User: The target is a NUDIX hydrolase from Desulfonatronospira.

Target sequence: MLSTTTSRNILEVVDGKNRPLGVFPESQVHFHGLHHRSVAVALYDRQGLIYLQKRTESEPPYCGRWDLPASGHVLAGEAVQEAASRELRERTGLRLAGFRLVSLVDGRRETNYEFVYVFNAGRIRKLRVLSLKKNRDGLLLDSRELSMLIQENPETVTPWLVYLWRLGLFFR

Starting minibinder: MSTKELYKRMLVIFIWSYGDGIISKETLFKKYKRAKKYLSKEEIEELFKENLKDYKEVLKELEKMD

Predicted starting complex, target first:
Amino acid sequence: MLSTTTSRNILEVVDGKNRPLGVFPESQVHFHGLHHRSVAVALYDRQGLIYLQKRTESEPPYCGRWDLPASGHVLAGEAVQEAASRELRERTGLRLAGFRLVSLVDGRRETNYEFVYVFNAGRIRKLRVLSLKKNRDGLLLDSRELSMLIQENPETVTPWLVYLWRLGLFFR
Amino acid sequence: MSTKELYKRMLVIFIWSYGDGIISKETLFKKYKRAKKYLSKEEIEELFKENLKDYKEVLKELEKMD
Repeated sequence: MLSTTTSRNILEVVDGKNRPLGVFPESQVHFHGLHHRSVAVALYDRQGLIYLQKRTESEPPYCGRWDLPASGHVLAGEAVQEAASRELRERTGLRLAGFRLVSLVDGRRETNYEFVYVFNAGRIRKLRVLSLKKNRDGLLLDSRELSMLIQENPETVTPWLVYLWRLGLFFR
Repeated sequence: MSTKELYKRMLVIFIWSYGDGIISKETLFKKYKRAKKYLSKEEIEELFKENLKDYKEVLKELEKMD
């Protein structure tokens, strides 16, 4: 018996002003280019360095690129804070809540028609376990280092990290 | 942080990206050339040794490109 891996997520579709229209399977949302919602979560260490995590083979697309520790779709029936907490837990194991909303980025072609809720998860005391592993899966950067990484070789990071960085949404 | 420390940290990240197949050897060469302005040959070799399998062959190739 063969198994195929496809997304079975149901997303809430919104109009161009982020007003709810209905729910649709994720594949149809993407196929038709429909507006929907996502979260992106920035996480910092005690010194205010931003934490990035390398995407694994189980996290296509852009395997091997540096990414925010949480990014992904808001599911139908899910609050944006719930989505942010869920994505962070799934990728890092951190169980945090009460994220501060930095910005709501309008859904445009550049965001794949996602209205992106950008959160700051705060400064975490014990983040070094995630970032200093010998297998190079985590990275802590100050603002100058992040800027250099993105400006010189954006192919080493995810496109949405580049986009949100250009909007000035980190280190806030 | 000093310019030297910044380029040292950046070189390490790009060595990793090369080893992971994300950037080309030509891109790594550009980072290597810049690093030579701020780091000694010994410092650069140690960074490659600590961060890349088969580093000697890669360094030989980069030196030939220089």

Expert: All structures here are predicted, and every verdict on binding is computed from them rather than measured.

User: Binder Ile13, in the first helix, packs against target Leu139. Would p.Ile13Val make the binder better?

Expert: Probably not; predicted binding is worse. Valine still reaches target Leu139 but, being one carbon smaller, likely fills the space less well. The starting design remains the baseline.

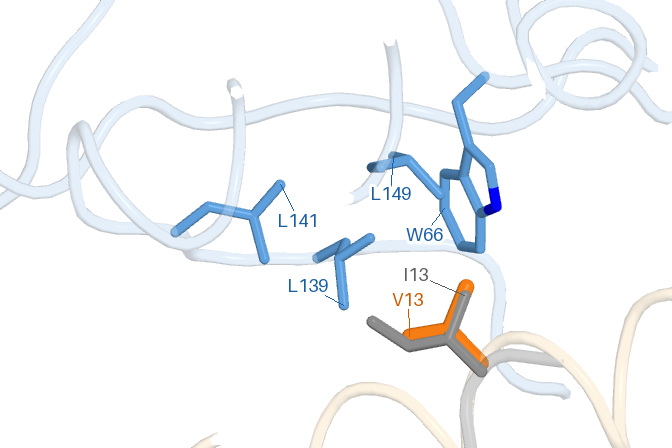
The p.Ile13Val site, with the old side chain gray, the new one orange, and target Trp66, Leu139, Leu141 and Leu149 blue. The close-ups each come from a single predicted structure, whose polar contacts are dashed; the discussion ignores those that don't recur across predictions.

User: On the same helix, binder Leu6 rests on target Arg144, Glu145 and Met148. Is the p.Leu6Gly variant worse at binding the target than the baseline?

Expert: Yes, it is predicted to be worse, and the binder can no longer be placed reliably. Glycine removes the packing side chain and may also destabilize the helix. Leucine stays.

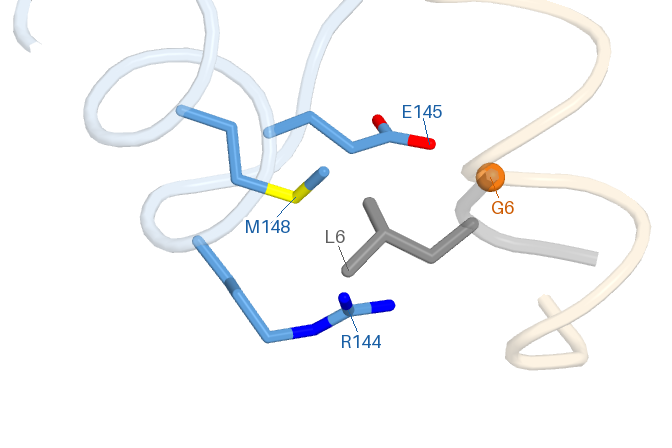
The p.Leu6Gly site beside target Arg144, Glu145 and Met148.

User: Binder Phe14, also in the first helix, lies against target Leu149 and Asn153. Could p.Phe14Leu cost the binder some grip?

Expert: No, the predicted grip tightens greatly. Leu14 packs only on target Asn153, while binder Glu50 gains a backbone hydrogen bond to target Arg136. The contacts hardly explain so large a gain; perhaps the smaller side chain lets the helix settle better. This becomes the baseline.

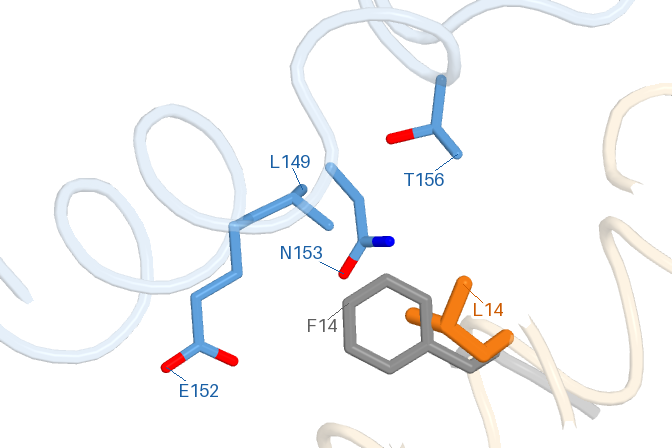
The p.Phe14Leu site with target Leu149, Glu152, Asn153 and Thr156.

User: In that helix, binder Arg9 packs and forms a salt bridge with target Glu145, and hydrogen-bonds to the backbone of target Leu140. Would p.Arg9Phe be a step backward?

Expert: Yes, predicted binding worsens sharply. The ring packs on target Leu139 and Leu141, and neighboring contacts shift. That apparently cannot make up for arginine's polar bonds, so the mutation is dropped.

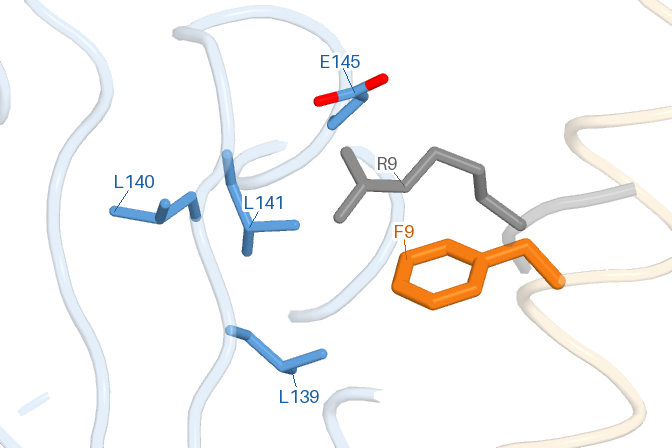
The p.Arg9Phe site with target Leu139, Leu140, Leu141 and Glu145.

User: Is p.Arg9Ile, replacing the same arginine, worse at binding than the baseline?

Expert: Yes, far worse in the prediction, which finds no dependable binding arrangement. Isoleucine offers target Glu145 no polar partner, a likely cause. Arginine stays.

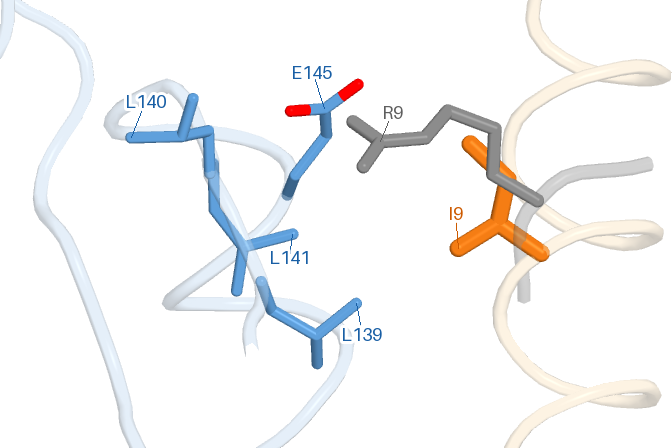
The p.Arg9Ile site near target Leu139, Leu140, Leu141 and Glu145.

User: Would p.Arg9Leu make the binder better?

Expert: Probably not; computed binding is much worse, so the baseline stands. Leucine packs on target Glu145 without bonding to it. Binder Ile13 gains contact with target Leu149, but binder Met10 loses target Glu145. This position seems to need a hydrogen-bond donor.

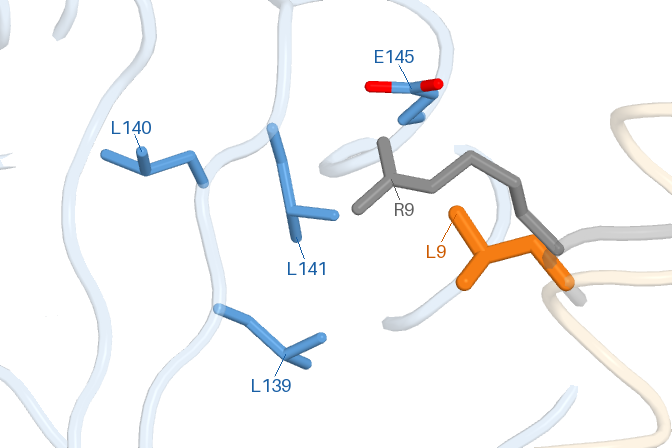
The p.Arg9Leu site facing target Leu139, Leu140, Leu141 and Glu145.

User: Binder Tyr7, in the first helix, leans on target Met148. Is the p.Tyr7Arg variant worse at binding the target?

Expert: Yes, it is expected to be worse, so tyrosine stays. Arginine keeps that contact and forms a salt bridge with target Glu152. However, binder Lys31 switches its bridge from target Glu152 to Glu155, and binder Ile23 and Glu50 lose contacts. The new charge may displace more than it adds.

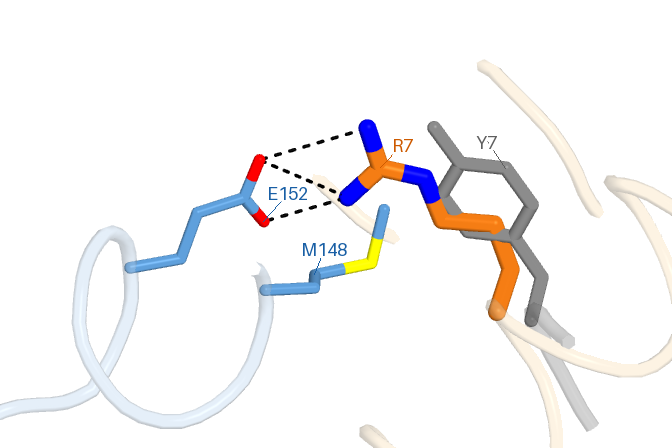
The p.Tyr7Arg site with target Met148 and Glu152.

User: Binder Glu50, in the third helix, has that backbone hydrogen bond to target Arg136. Could p.Glu50Asp cost some grip?

Expert: No, the predicted grip stays about as before. Aspartate keeps the bond and the charge, so side-chain length probably matters little here. The baseline keeps glutamate.

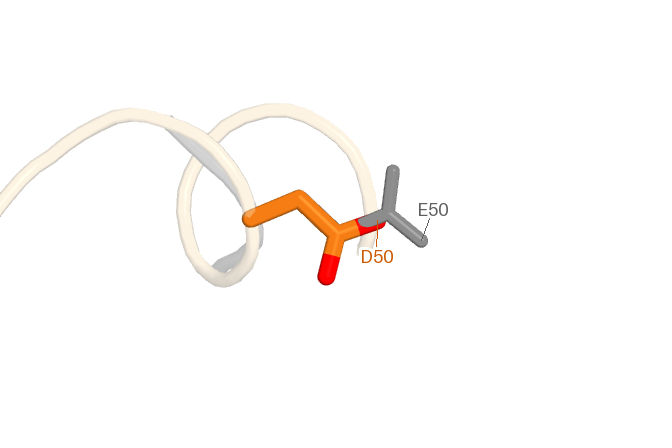
The p.Glu50Asp site, with no target residue near enough to draw.

User: Back in the first helix, binder Met10 packs on target Glu145, Met148 and Leu149. Would p.Met10Tyr be a step backward?

Expert: No, a predicted step forward, and it joins the baseline. Tyrosine packs on target Met148 and Leu149 and hydrogen-bonds to target Asn153, which binder Lys31 releases. A ring with a polar tip likely suits this hydrophobic patch and its polar edge.

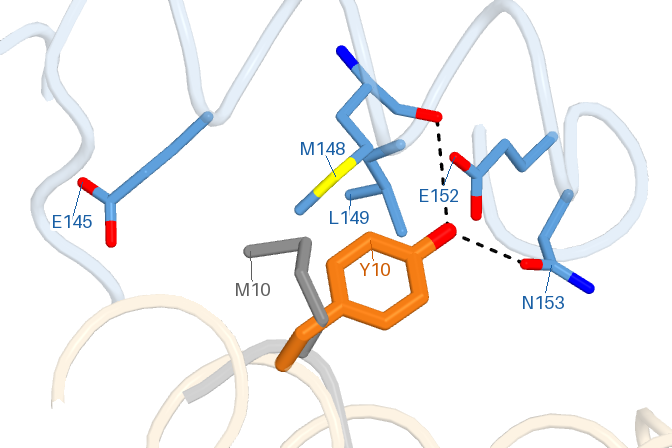
The p.Met10Tyr site with target Glu145, Met148, Leu149, Glu152 and Asn153.

User: Binder Leu6 still contacts target Arg144, Glu145 and Met148. Is p.Leu6Val worse at binding than the baseline?

Expert: Yes, modelled binding is worse. Valine only grazes target Arg144 and Met148 and is probably too short to pack well. Leucine remains.

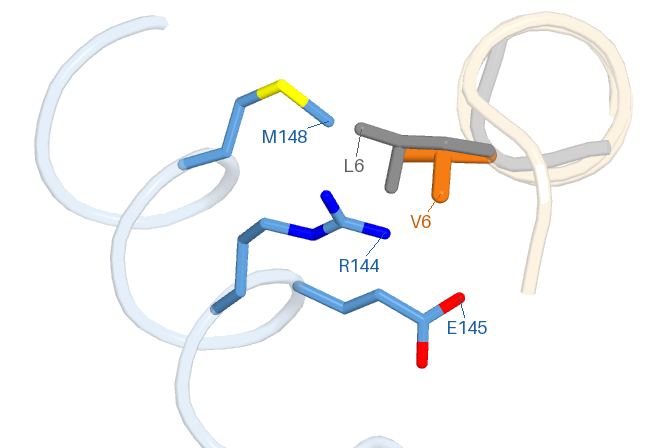
The p.Leu6Val site beside target Arg144, Glu145 and Met148.

User: Binder Leu52, in a loop, just brushes target Arg136. Would p.Leu52Gln make the binder better?

Expert: Probably not; predicted binding is worse, and the mutation is dropped. Glutamine makes no lasting contact with the target. Losing so light a touch explains little; leucine may help support the binder's own fold.

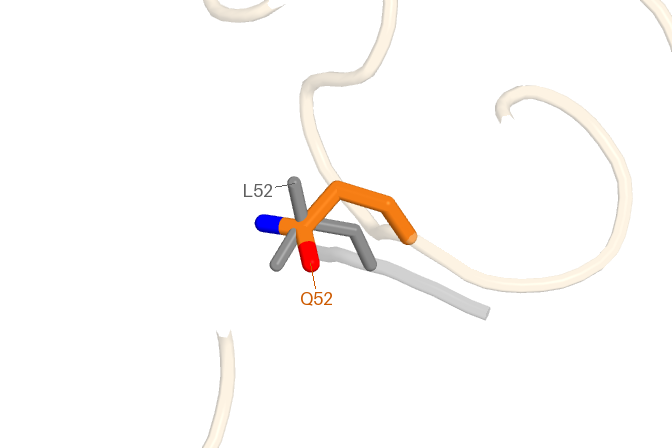
The p.Leu52Gln site, with no target residue close enough to show.

User: Binder Tyr10 covers target Met148 and Leu149 and bonds to target Asn153. Is the p.Tyr10Glu variant worse at binding the target?

Expert: Yes, it is predicted to be worse. Glutamate keeps the hydrogen bond and target Met148 but loses Leu149, and binder Ile22 leaves target Thr156. The bond alone seems insufficient without hydrophobic bulk, so tyrosine stays.

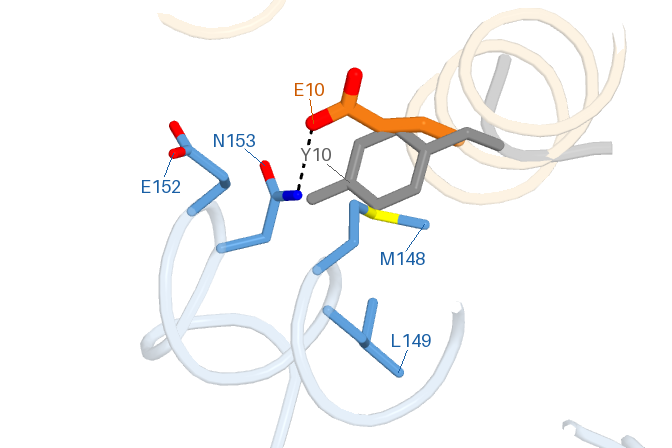
The p.Tyr10Glu site with target Met148, Leu149, Glu152 and Asn153.

User: Binder Arg9 bonds to target Glu145 and the Leu140 backbone, while binder Lys31, in the second helix, forms a salt bridge with target Glu152. Could p.Arg9His and p.Lys31Gln together cost some grip?

Expert: No, the predicted grip tightens, and both enter the baseline. His9 hydrogen-bonds to target Glu145, supplying a polar partner that the hydrophobic replacements could not. Gln31 has no consistent target contact. With two salt bridges gone, the contacts don't explain the gain, and neither mutation can be credited alone.

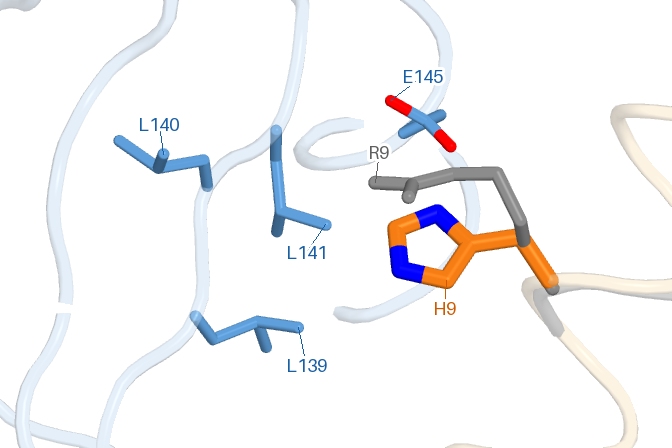
The p.Arg9His site with target Leu139, Leu140, Leu141 and Glu145.

User: Binder Tyr10 still engages target Met148, Leu149 and Asn153. Would p.Tyr10Ala be a step backward?

Expert: Yes, computed binding worsens greatly. Alanine scarcely reaches target Met148, and binder Ile22 loses target Thr156. Binder Gln31 takes over the bond to target Asn153, but that presumably cannot replace the ring's packing. Tyrosine is kept.

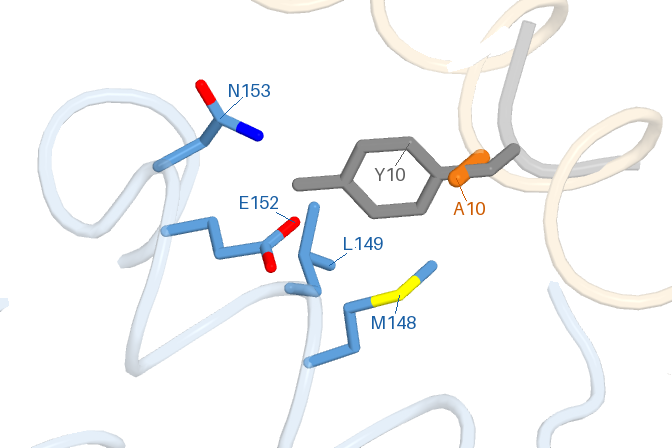
The p.Tyr10Ala site near target Met148, Leu149, Glu152 and Asn153.

User: Is p.Leu6Ile, at the binder leucine lying on target Arg144, Glu145 and Met148, worse at binding than the baseline?

Expert: No, they're comparable in the prediction. Isoleucine packs only on target Met148, suggesting that a leucine-sized hydrophobic group there is enough. The baseline keeps leucine.

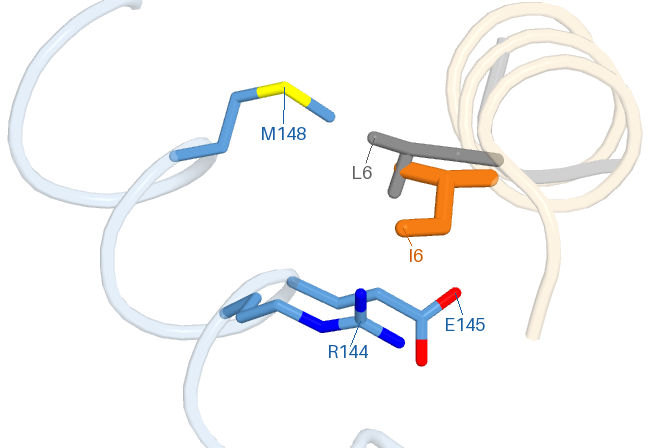
The p.Leu6Ile site with target Arg144, Glu145 and Met148.

User: Binder Trp16, in the first helix, packs against target Trp66 and Arg136. Would p.Trp16Glu make the binder better?

Expert: Probably not; predicted binding is far worse, and the binder's position becomes uncertain. Tryptophan's broad face suits aromatic and arginine neighbors, and a small acid likely cannot replace it, even near a positive charge. Tryptophan stays.

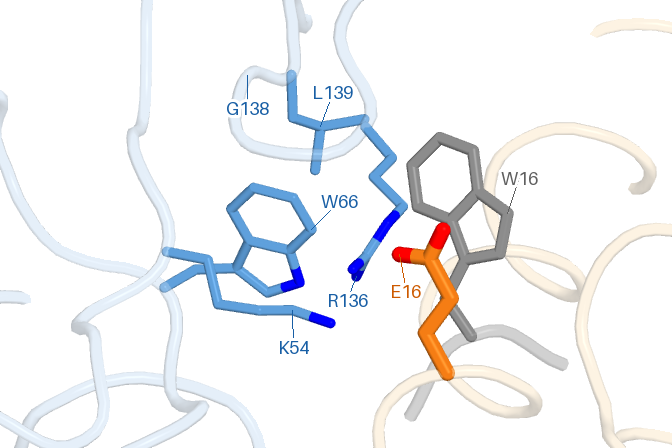
The p.Trp16Glu site with target Lys54, Trp66, Arg136, Gly138 and Leu139.

User: Is p.Leu6Glu, again at the binder leucine on target Arg144, Glu145 and Met148, worse at binding the target?

Expert: Yes, it is predicted to be much worse and is not kept. Glutamate forms a salt bridge with target Arg144 but sits close to the negatively charged target Asp142. Repulsion and lost hydrophobic packing probably outweigh the bridge.

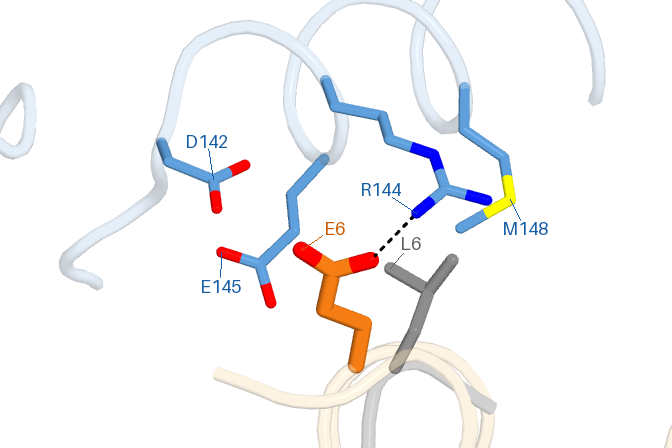
The p.Leu6Glu site with target Asp142, Arg144, Glu145 and Met148.

User: Which design is best overall, and what does this target want from a binder?

Expert: The best carries p.Arg9His, p.Met10Tyr, p.Phe14Leu and p.Lys31Gln. It is predicted to bind far better than the starting design, with a confidently modelled interface.

Final sequence: MSTKELYKHYLVILIWSYGDGIISKETLFKQYKRAKKYLSKEEIEELFKENLKDYKEVLKELEKMD

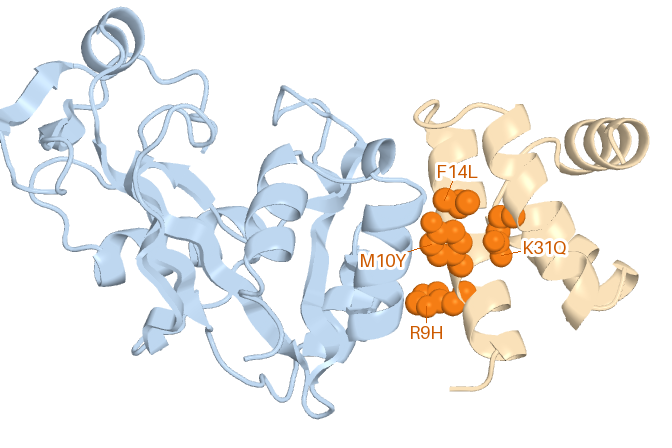
The final complex, with the target pale blue, the binder pale orange, and side chains that differ from the start as orange spheres.

The predictions favor a binder whose first helix carries most of the interface. They favor leucine or isoleucine at binder position 6 and tyrosine at 7, both against target Met148. Position 9 does best with a polar partner for target Glu145, such as histidine or arginine. Tyrosine at 10 covers target Met148 and Leu149 while bonding to Asn153. Isoleucine at 13 suits target Leu139, leucine is preferred to phenylalanine at 14, and tryptophan at 16 fits against target Trp66 and Arg136.

Binder Asp20 and Arg34 add modelled salt bridges to target Lys54 and Glu152, and binder Ile22 and Ile23 add packing, though none of these is varied here.

The predictions argue against shrinking binder positions 6, 10 or 13, placing glutamate at 6, 10 or 16, making 9 purely hydrophobic, or putting glutamine at 52. They also disfavor trading packing side chains for new salt bridges at 6 or 7.